# Fitting a minibinder to a DUF4326 domain-containing protein

An exposed, arginine-rich surface poses a chemical problem: water competes for its charged groups, while its nonpolar patches lie among irregular loops. Such a site occurs on this target, a DUF4326 domain-containing protein from a marine sediment metagenome. All structures and binding effects described here were computed, not measured.

Target sequence: MMAVVLNRRDLPRGVIPPGAVYVGRPTKWGNPFPLTGLVMAVGTPERERHQAVVEQYRRWIQTQPHLMASLRDLSCKDLVCWCSPLPCHADVLLELAAEAAG

Starting binder, 84 residues: QDPHLEAAVKKYVNKLKDYPDDYKKIINLAKKIKKTGSKKDRNKLVYKIEKILKKVFKIIFVFVSKDELEFFADQMADYLARQQ

Backbone model:
């Protein structure tokens, strides 16, 4: 069964499912790049804005040796964030964790 | 169990102890949030925590959303209950 990204808003208050990992702020996995920091045209669709932030995260995390070394901790685990089904930094973490395992 | 979430909670609770008046305020607010059923009333409490955390930790909490803060406050309250 493949690991998935879960939206914290779809879960019971205060609960992280057993075996899942919360990757939102302020944990070390949290995305440090805010949507408000983007330089994009006014009216850019929300999905496109989220994708741009996710790509900032993708480039950034690969420069962080301590996070890259910890990716195996996320292997085969559902990840909990706040943006799904919009693009989310958790998508990057799932991809990289699978690569670290393989 | 989520060791990364627990590590984050422990880190910020421990750092808050360097600011004892703010520490007491945040802990009491987090306990109230956990006992409060109304989302509107919880949002008022989260706003108070947000102001303190942004004052104390500045950049780290500037971009943390209200939903993230409420969740983190619940986790702090749970952590402290376990520490007795």
């Amino acid at each position: 069964m493949m690991a998935v990204v879960l939206n914290r808003r779809d879960l019971p208050r205060g609960v992280i499912p057993p075996g899942a990992v919360y990757v939102g702020r302020p944990t070390k996995w949290g995305n440090p790049f805010p949507l408000t920091g983007l330089v994009m045209a006014v009216g850019t669709p929300e999905r496109e804005r989220h994708q741009a932030v996710v790509e900032q995260y993708r480039r950034w995390i690969q420069t962080q040796p301590h996070l890259m070394a910890s990716l195996r901790d996320l292997s085969c685990k559902d990840l909990v964030c706040w943006c799904s089904p919009l693009p989310c930094h958790a998508d990057v973490l799932l991809e990289l964790a699978a690569e670290a395992a393989g | 169990q989520d060791p990364h979430l627990e590590a984050a909670v422990k880190k910020y609770v421990n750092k808050l102890k360097d600011y004892p008046d703010d520490y007491k305020k945040i802990i009491n607010l987090a306990k109230k949030i956990k006992k409060t059923g109304s989302k509107k009333d919880r949002n008022k409490l989260v706003y108070k925590i947000e102001k303190i955390l942004k004052k104390v930790f500045k950049i780290i909490f500037v971009f943390v959303s209200k939903d993230e803060l409420e969740f983190f406050a619940d986790q702090m309250a749970d952590y402290l209950a376990r520490q007795q």

Each candidate was compared with the parent sequence, the best design up to that point. Mutated positions always belong to the binder.

## 1. Position 3

Changing P to K at position 3 improved the modelled interface. Proline in helix 1 had made no steady target contact, whereas lysine formed a salt bridge with target D73. Charge pairing probably helped, though contacts elsewhere also shifted. This became the parent sequence.

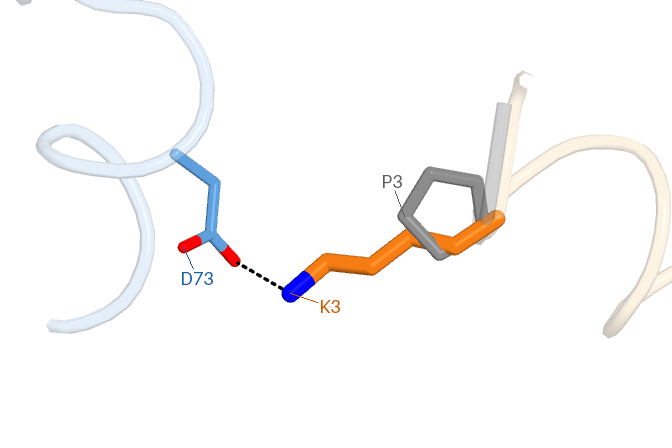
P to K at position 3 beside target D73, with the old side chain gray, the new one orange and target residues blue. Dashes in these pictures mark polar contacts in a single prediction; the description keeps to bonds found in a majority of the models.

## 2. Position 63

With F to P at position 63, the modelled interface deteriorated. This loop residue still touched target P34 and kept its backbone hydrogen bond to target R25. Binder E68, however, lost its bond to that arginine's backbone, a possible indirect cost.

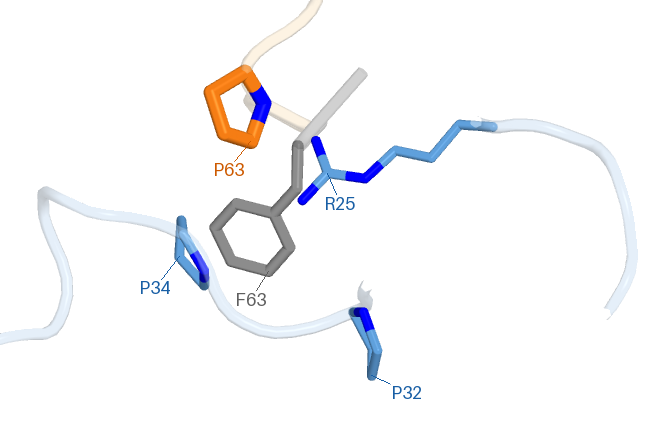
F to P at position 63, with target R25, P32 and P34.

## 3. Positions 68 and 72

The modelled interface deteriorated sharply with E to P at position 68 and F to N at position 72. In helix 4, glutamate had bound target R25 by both charge and backbone, and phenylalanine had covered target P26. No reliable binding arrangement emerged, and either substitution could have been responsible.

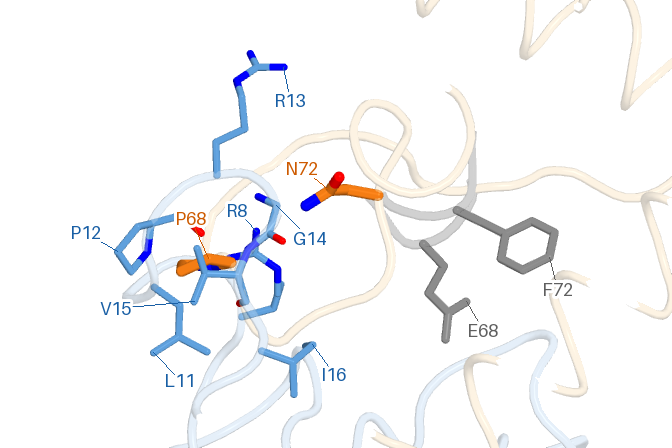
E to P at position 68 and F to N at position 72, overlaid on the earlier pose, with target R8 and L11 through I16.

## 4. Position 43

Substituting N to Q at position 43 left the modelled interface essentially unchanged. The longer amide in helix 3 only grazed target R13, suggesting that asparagine's hydrogen bond there had contributed little. The parent sequence was retained.

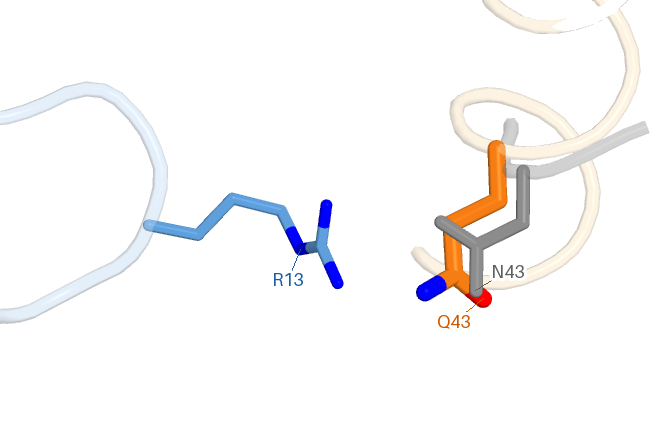
N to Q at position 43, with target R13.

## 5. Positions 12 and 74

Combining Y to R at position 12 with D to Q at position 74 made the modelled interface deteriorate. Helix 1 lost most of its contact with target P26, and helix 4 lost a salt bridge to target R13. The two costs could not be separated.

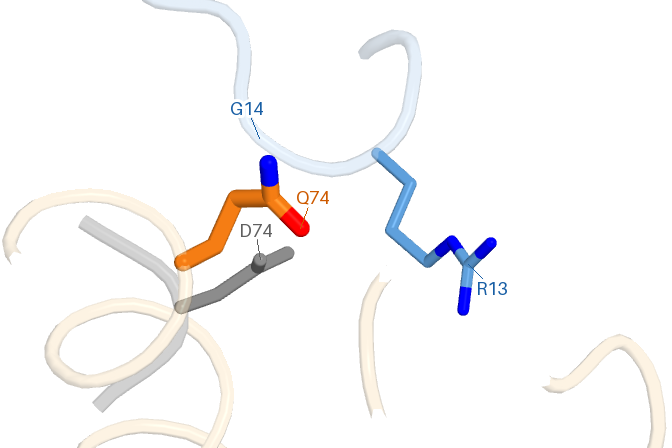
D to Q at position 74, with target R13 and G14.

## 6. Positions 65 and 67

The modelled interface improved with S to T at position 65 and D to E at position 67. Threonine brushed target R25 from a loop where serine had made no steady contact. In helix 4, glutamate preserved the salt bridge to target R9 and the contact with target W82, adding packing against R9. Both mutations were carried forward.

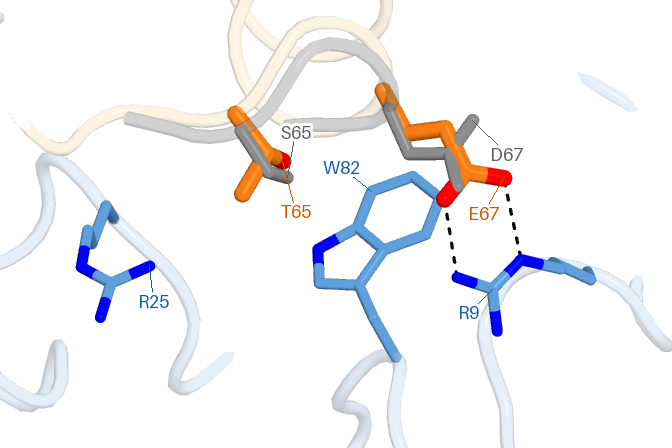
S to T at position 65 and D to E at position 67, with target R9, R25 and W82.

## 7. Position 68

After E to W at position 68, the modelled interface deteriorated greatly, and the binder could not be placed with confidence. A bulky, neutral indole cannot reproduce glutamate's salt bridge with target R25, and it may also have crowded target W82.

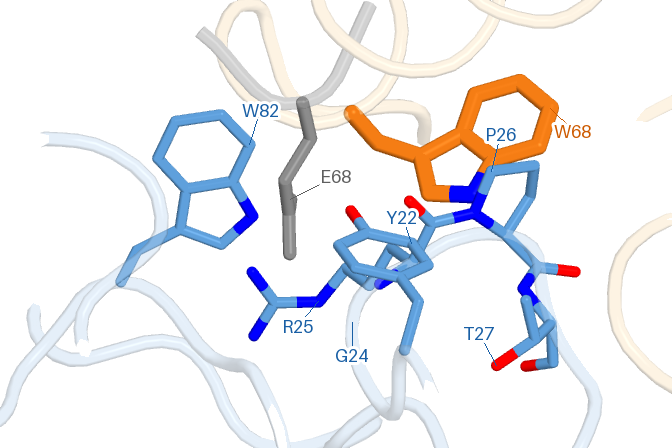
W replacing E at position 68, overlaid on the earlier pose, with target Y22, R25, P26 and W82.

## 8. Positions 47 and 63

Pairing Y to N at position 47 with F to P at position 63 caused a large deterioration in the modelled interface. Proline kept the backbone bond to target R25, but contact with target P34 vanished. Position 47, in helix 3, had no steady target contact in either form, so the contacts did not explain the size of the loss.

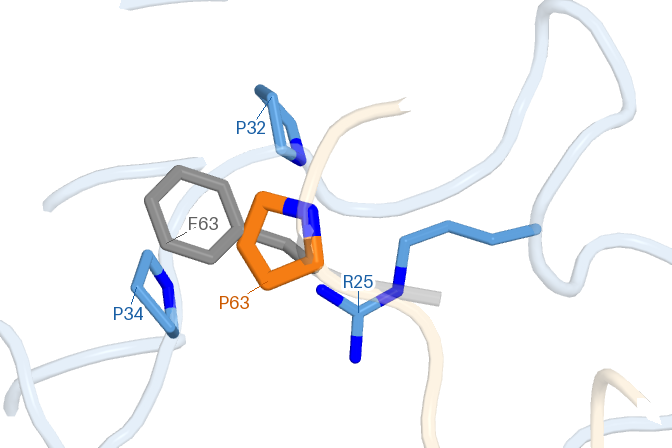
F to P at position 63, with target R25, P32 and P34.

## 9. Positions 61 and 63

With F to K at position 61 and F to P at position 63, the modelled interface improved. The loop gave up its packing against target P26 and P34 and barely reached target R25. Meanwhile, binder H4 gained contact with target K28 and a hydrogen bond to target D73. Since P63 had fared poorly before, its effect apparently depended on context, perhaps on loop shape. Both mutations entered the parent sequence.

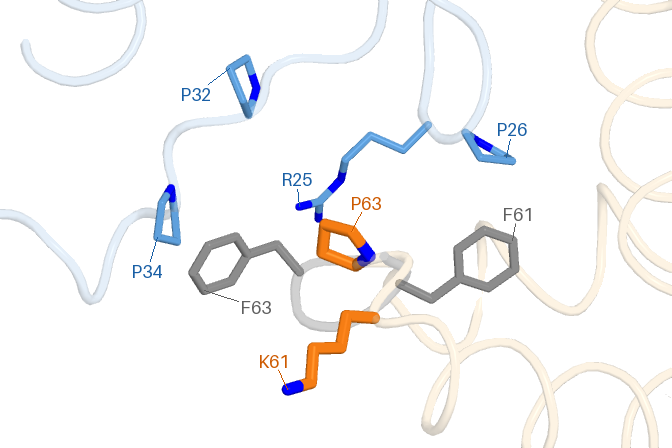
F to K at position 61 and F to P at position 63, with target R25, P26, P32 and P34.

## 10. Positions 3 and 8

The mutations K to L at position 3 and A to L at position 8 made the modelled interface deteriorate. L8 reached target P26 as well as T27, but the salt bridge and binder H4's hydrogen bond to target D73 both disappeared. Extra nonpolar contact seemingly failed to compensate for helix 1's lost polar pairing.

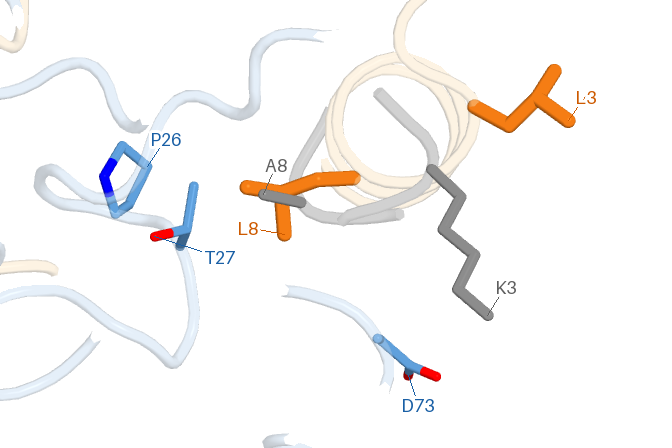
K to L at position 3 and A to L at position 8, with target P26, T27 and D73.

## 11. Position 67

Reverting E to D at position 67 made no appreciable difference to the modelled interface. Either acid paired with target R9 and touched target W82. This hinted that T65 had supplied the gain in candidate 6, although the background had since changed. The parent sequence kept E67.

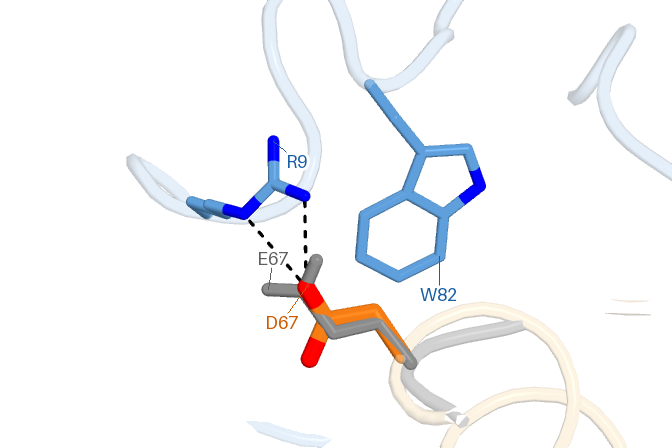
E to D at position 67, with target R9 and W82.

## 12. Positions 46 and 74

The modelled interface deteriorated with V to W at position 46 and D to Q at position 74. Tryptophan extended from helix 3 onto target R13, which valine had only skimmed. Glutamine hydrogen-bonded to the backbone of target G14 but surrendered the salt bridge to R13. As in candidate 5, the missing charge was a plausible but unisolated cause.

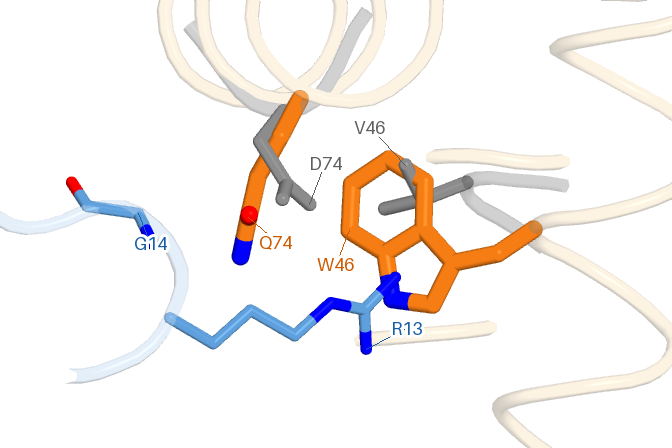
V to W at position 46 and D to Q at position 74, with target R13 and G14.

## 13. Positions 57 and 72

Introducing F to L at position 57 and F to M at position 72 led the modelled interface to deteriorate. Both phenylalanines had rested against target P26. Methionine maintained contact, but leucine, in helix 3, did not. Aromatic faces often stack well on proline, which may explain why this aliphatic pair served less well.

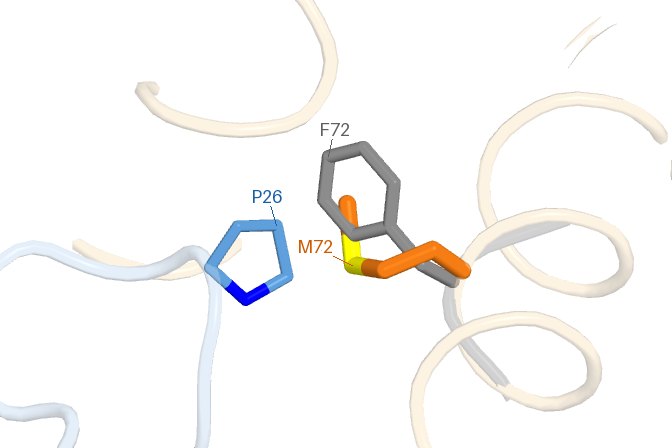
F to M at position 72, with target P26.

## 14. Positions 43 and 65

For N to W at position 43 with T to E at position 65, the modelled interface deteriorated. Glutamate gained a salt bridge to target R25, and tryptophan, like asparagine, lay against target R13. Yet binder F71 stopped packing on target G14, and binder D74 on R13, suggesting that helix 4 sat less snugly.

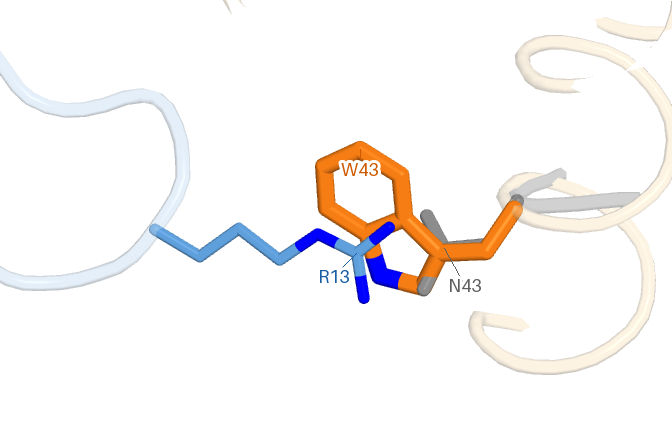
N to W at position 43, with target R13.

## 15. Positions 5 and 12

The modelled interface also deteriorated with L to A at position 5 and Y to I at position 12. The smaller side chains lost contact with target Y22 and P26, respectively, and binder H4 changed partners. Helix 1 probably needed the greater reach at one or both positions.

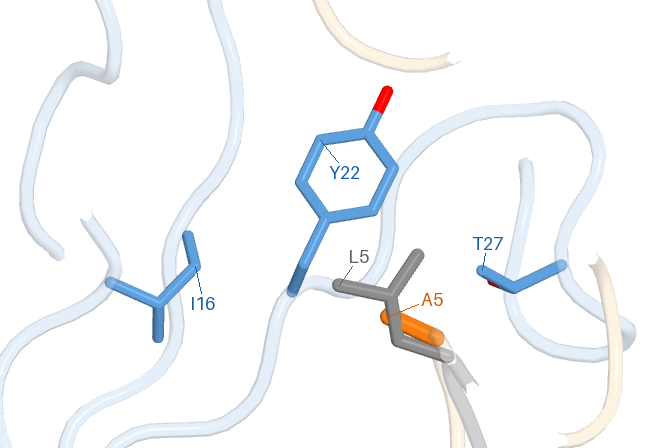
L to A at position 5, with target I16, Y22 and T27.

## 16. Position 57

The single mutation F to K at position 57 made the modelled interface deteriorate steeply. Lysine made no steady target contact, and binder V64 also left target P26. Together with candidate 13, this suggested that the aromatic ring supported the packing around that proline.

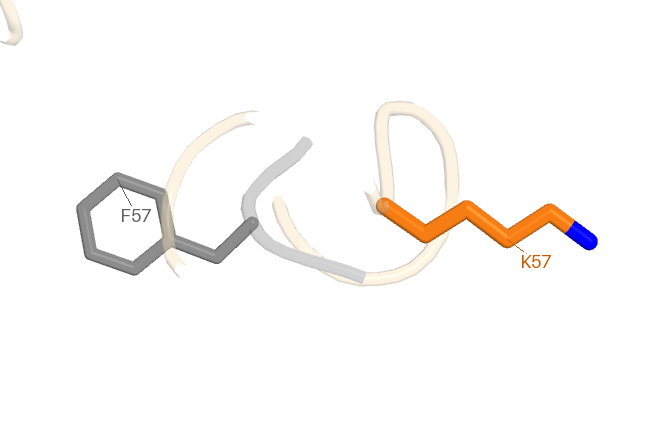
F to K at position 57, with the old binder overlaid on the new pose and no target residue near enough to draw.

## 17. Positions 68 and 71

With E to N at position 68 and F to H at position 71, the modelled interface deteriorated severely, leaving no dependable pose. Asparagine removed the charge facing target R25. Histidine put a smaller, polar ring where phenylalanine in helix 4 had nestled among target R8, G14, I16, Y22 and W82. Either might have sufficed.

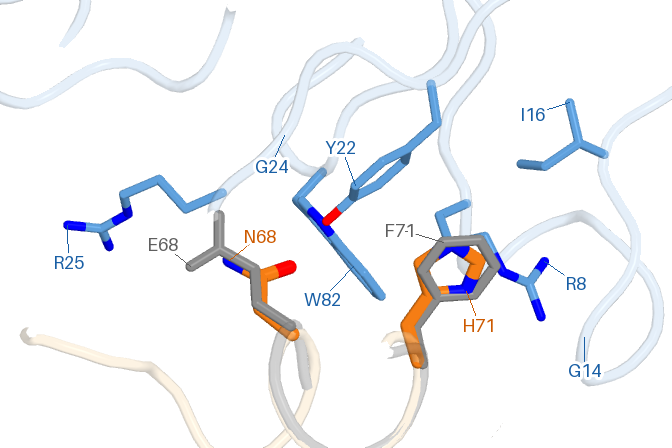
E to N at position 68 and F to H at position 71, overlaid on the earlier pose, with target R8, I16, Y22, R25 and W82.

## 18. Positions 12 and 71

A large deterioration of the modelled interface followed Y to L at position 12 and F to W at position 71. Leucine missed target P26, while tryptophan kept most of phenylalanine's neighbours but lost target G14. Binder H4 and L5 also shed contacts, so the larger ring, the lost tyrosine or both may have displaced helix 1.

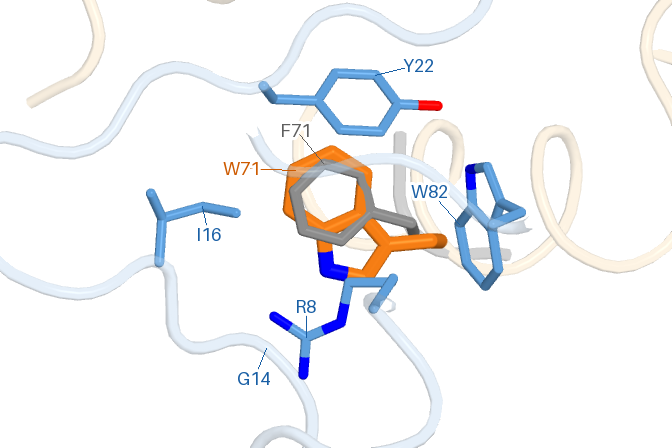
F to W at position 71, with target R8, G14, I16, Y22 and W82.

## 19. Position 68

When E to D at position 68 shortened the side chain, the modelled interface deteriorated. Aspartate hydrogen-bonded to target Y22 and W82 but lost both the salt bridge and the backbone bond to target R25. Charge alone was apparently insufficient without glutamate's reach.

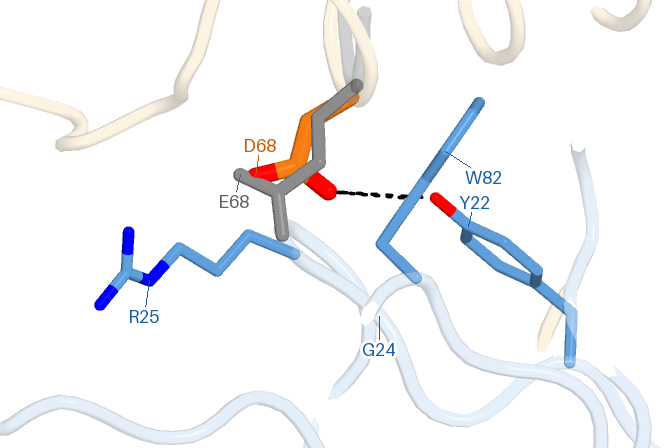
E to D at position 68, with target Y22, G24, R25 and W82.

## What the predictions favor

Candidate 9 was the best design overall, with a confidently modelled interface greatly improved over the start. It carried K3, K61, P63, T65 and E67.

Final sequence: QDKHLEAAVKKYVNKLKDYPDDYKKIINLAKKIKKTGSKKDRNKLVYKIEKILKKVFKIIKVPVTKEELEFFADQMADYLARQQ

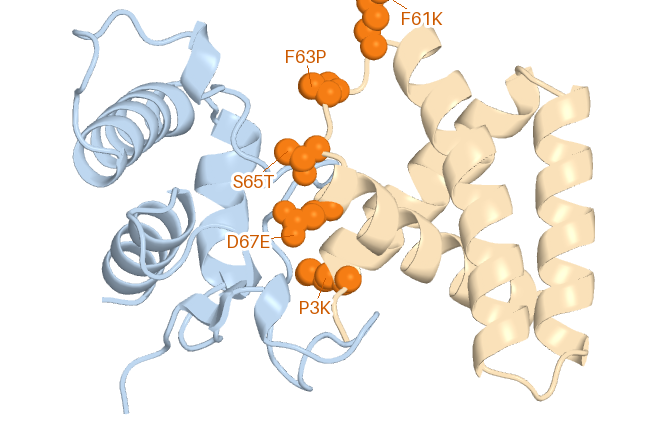
The final complex, with the target pale blue, the binder pale orange and side chains differing from the start as orange spheres.

The predictions favor a binder centred on helix 4, with glutamate at position 68 reaching target R25 and phenylalanine at position 71 lying among target I16, Y22 and W82. Around target P26 they favor aromatic residues: F57 most clearly, with Y12 and F72 supported only by paired mutations.

At the edges, they favor lysine at position 3 opposite target D73, either acid at position 67 opposite target R9 and, less certainly, aspartate at position 74 opposite target R13 and leucine at position 5 against target Y22. In the loop, they favor P63 only in the company of K61.

The changes to avoid are shortening or neutralizing E68, stripping aromatic rings from positions 12, 57 and 72 and, probably, resizing F71. Candidates that added bulk beside target R13 or another acid beside target R25 brought no predicted gain.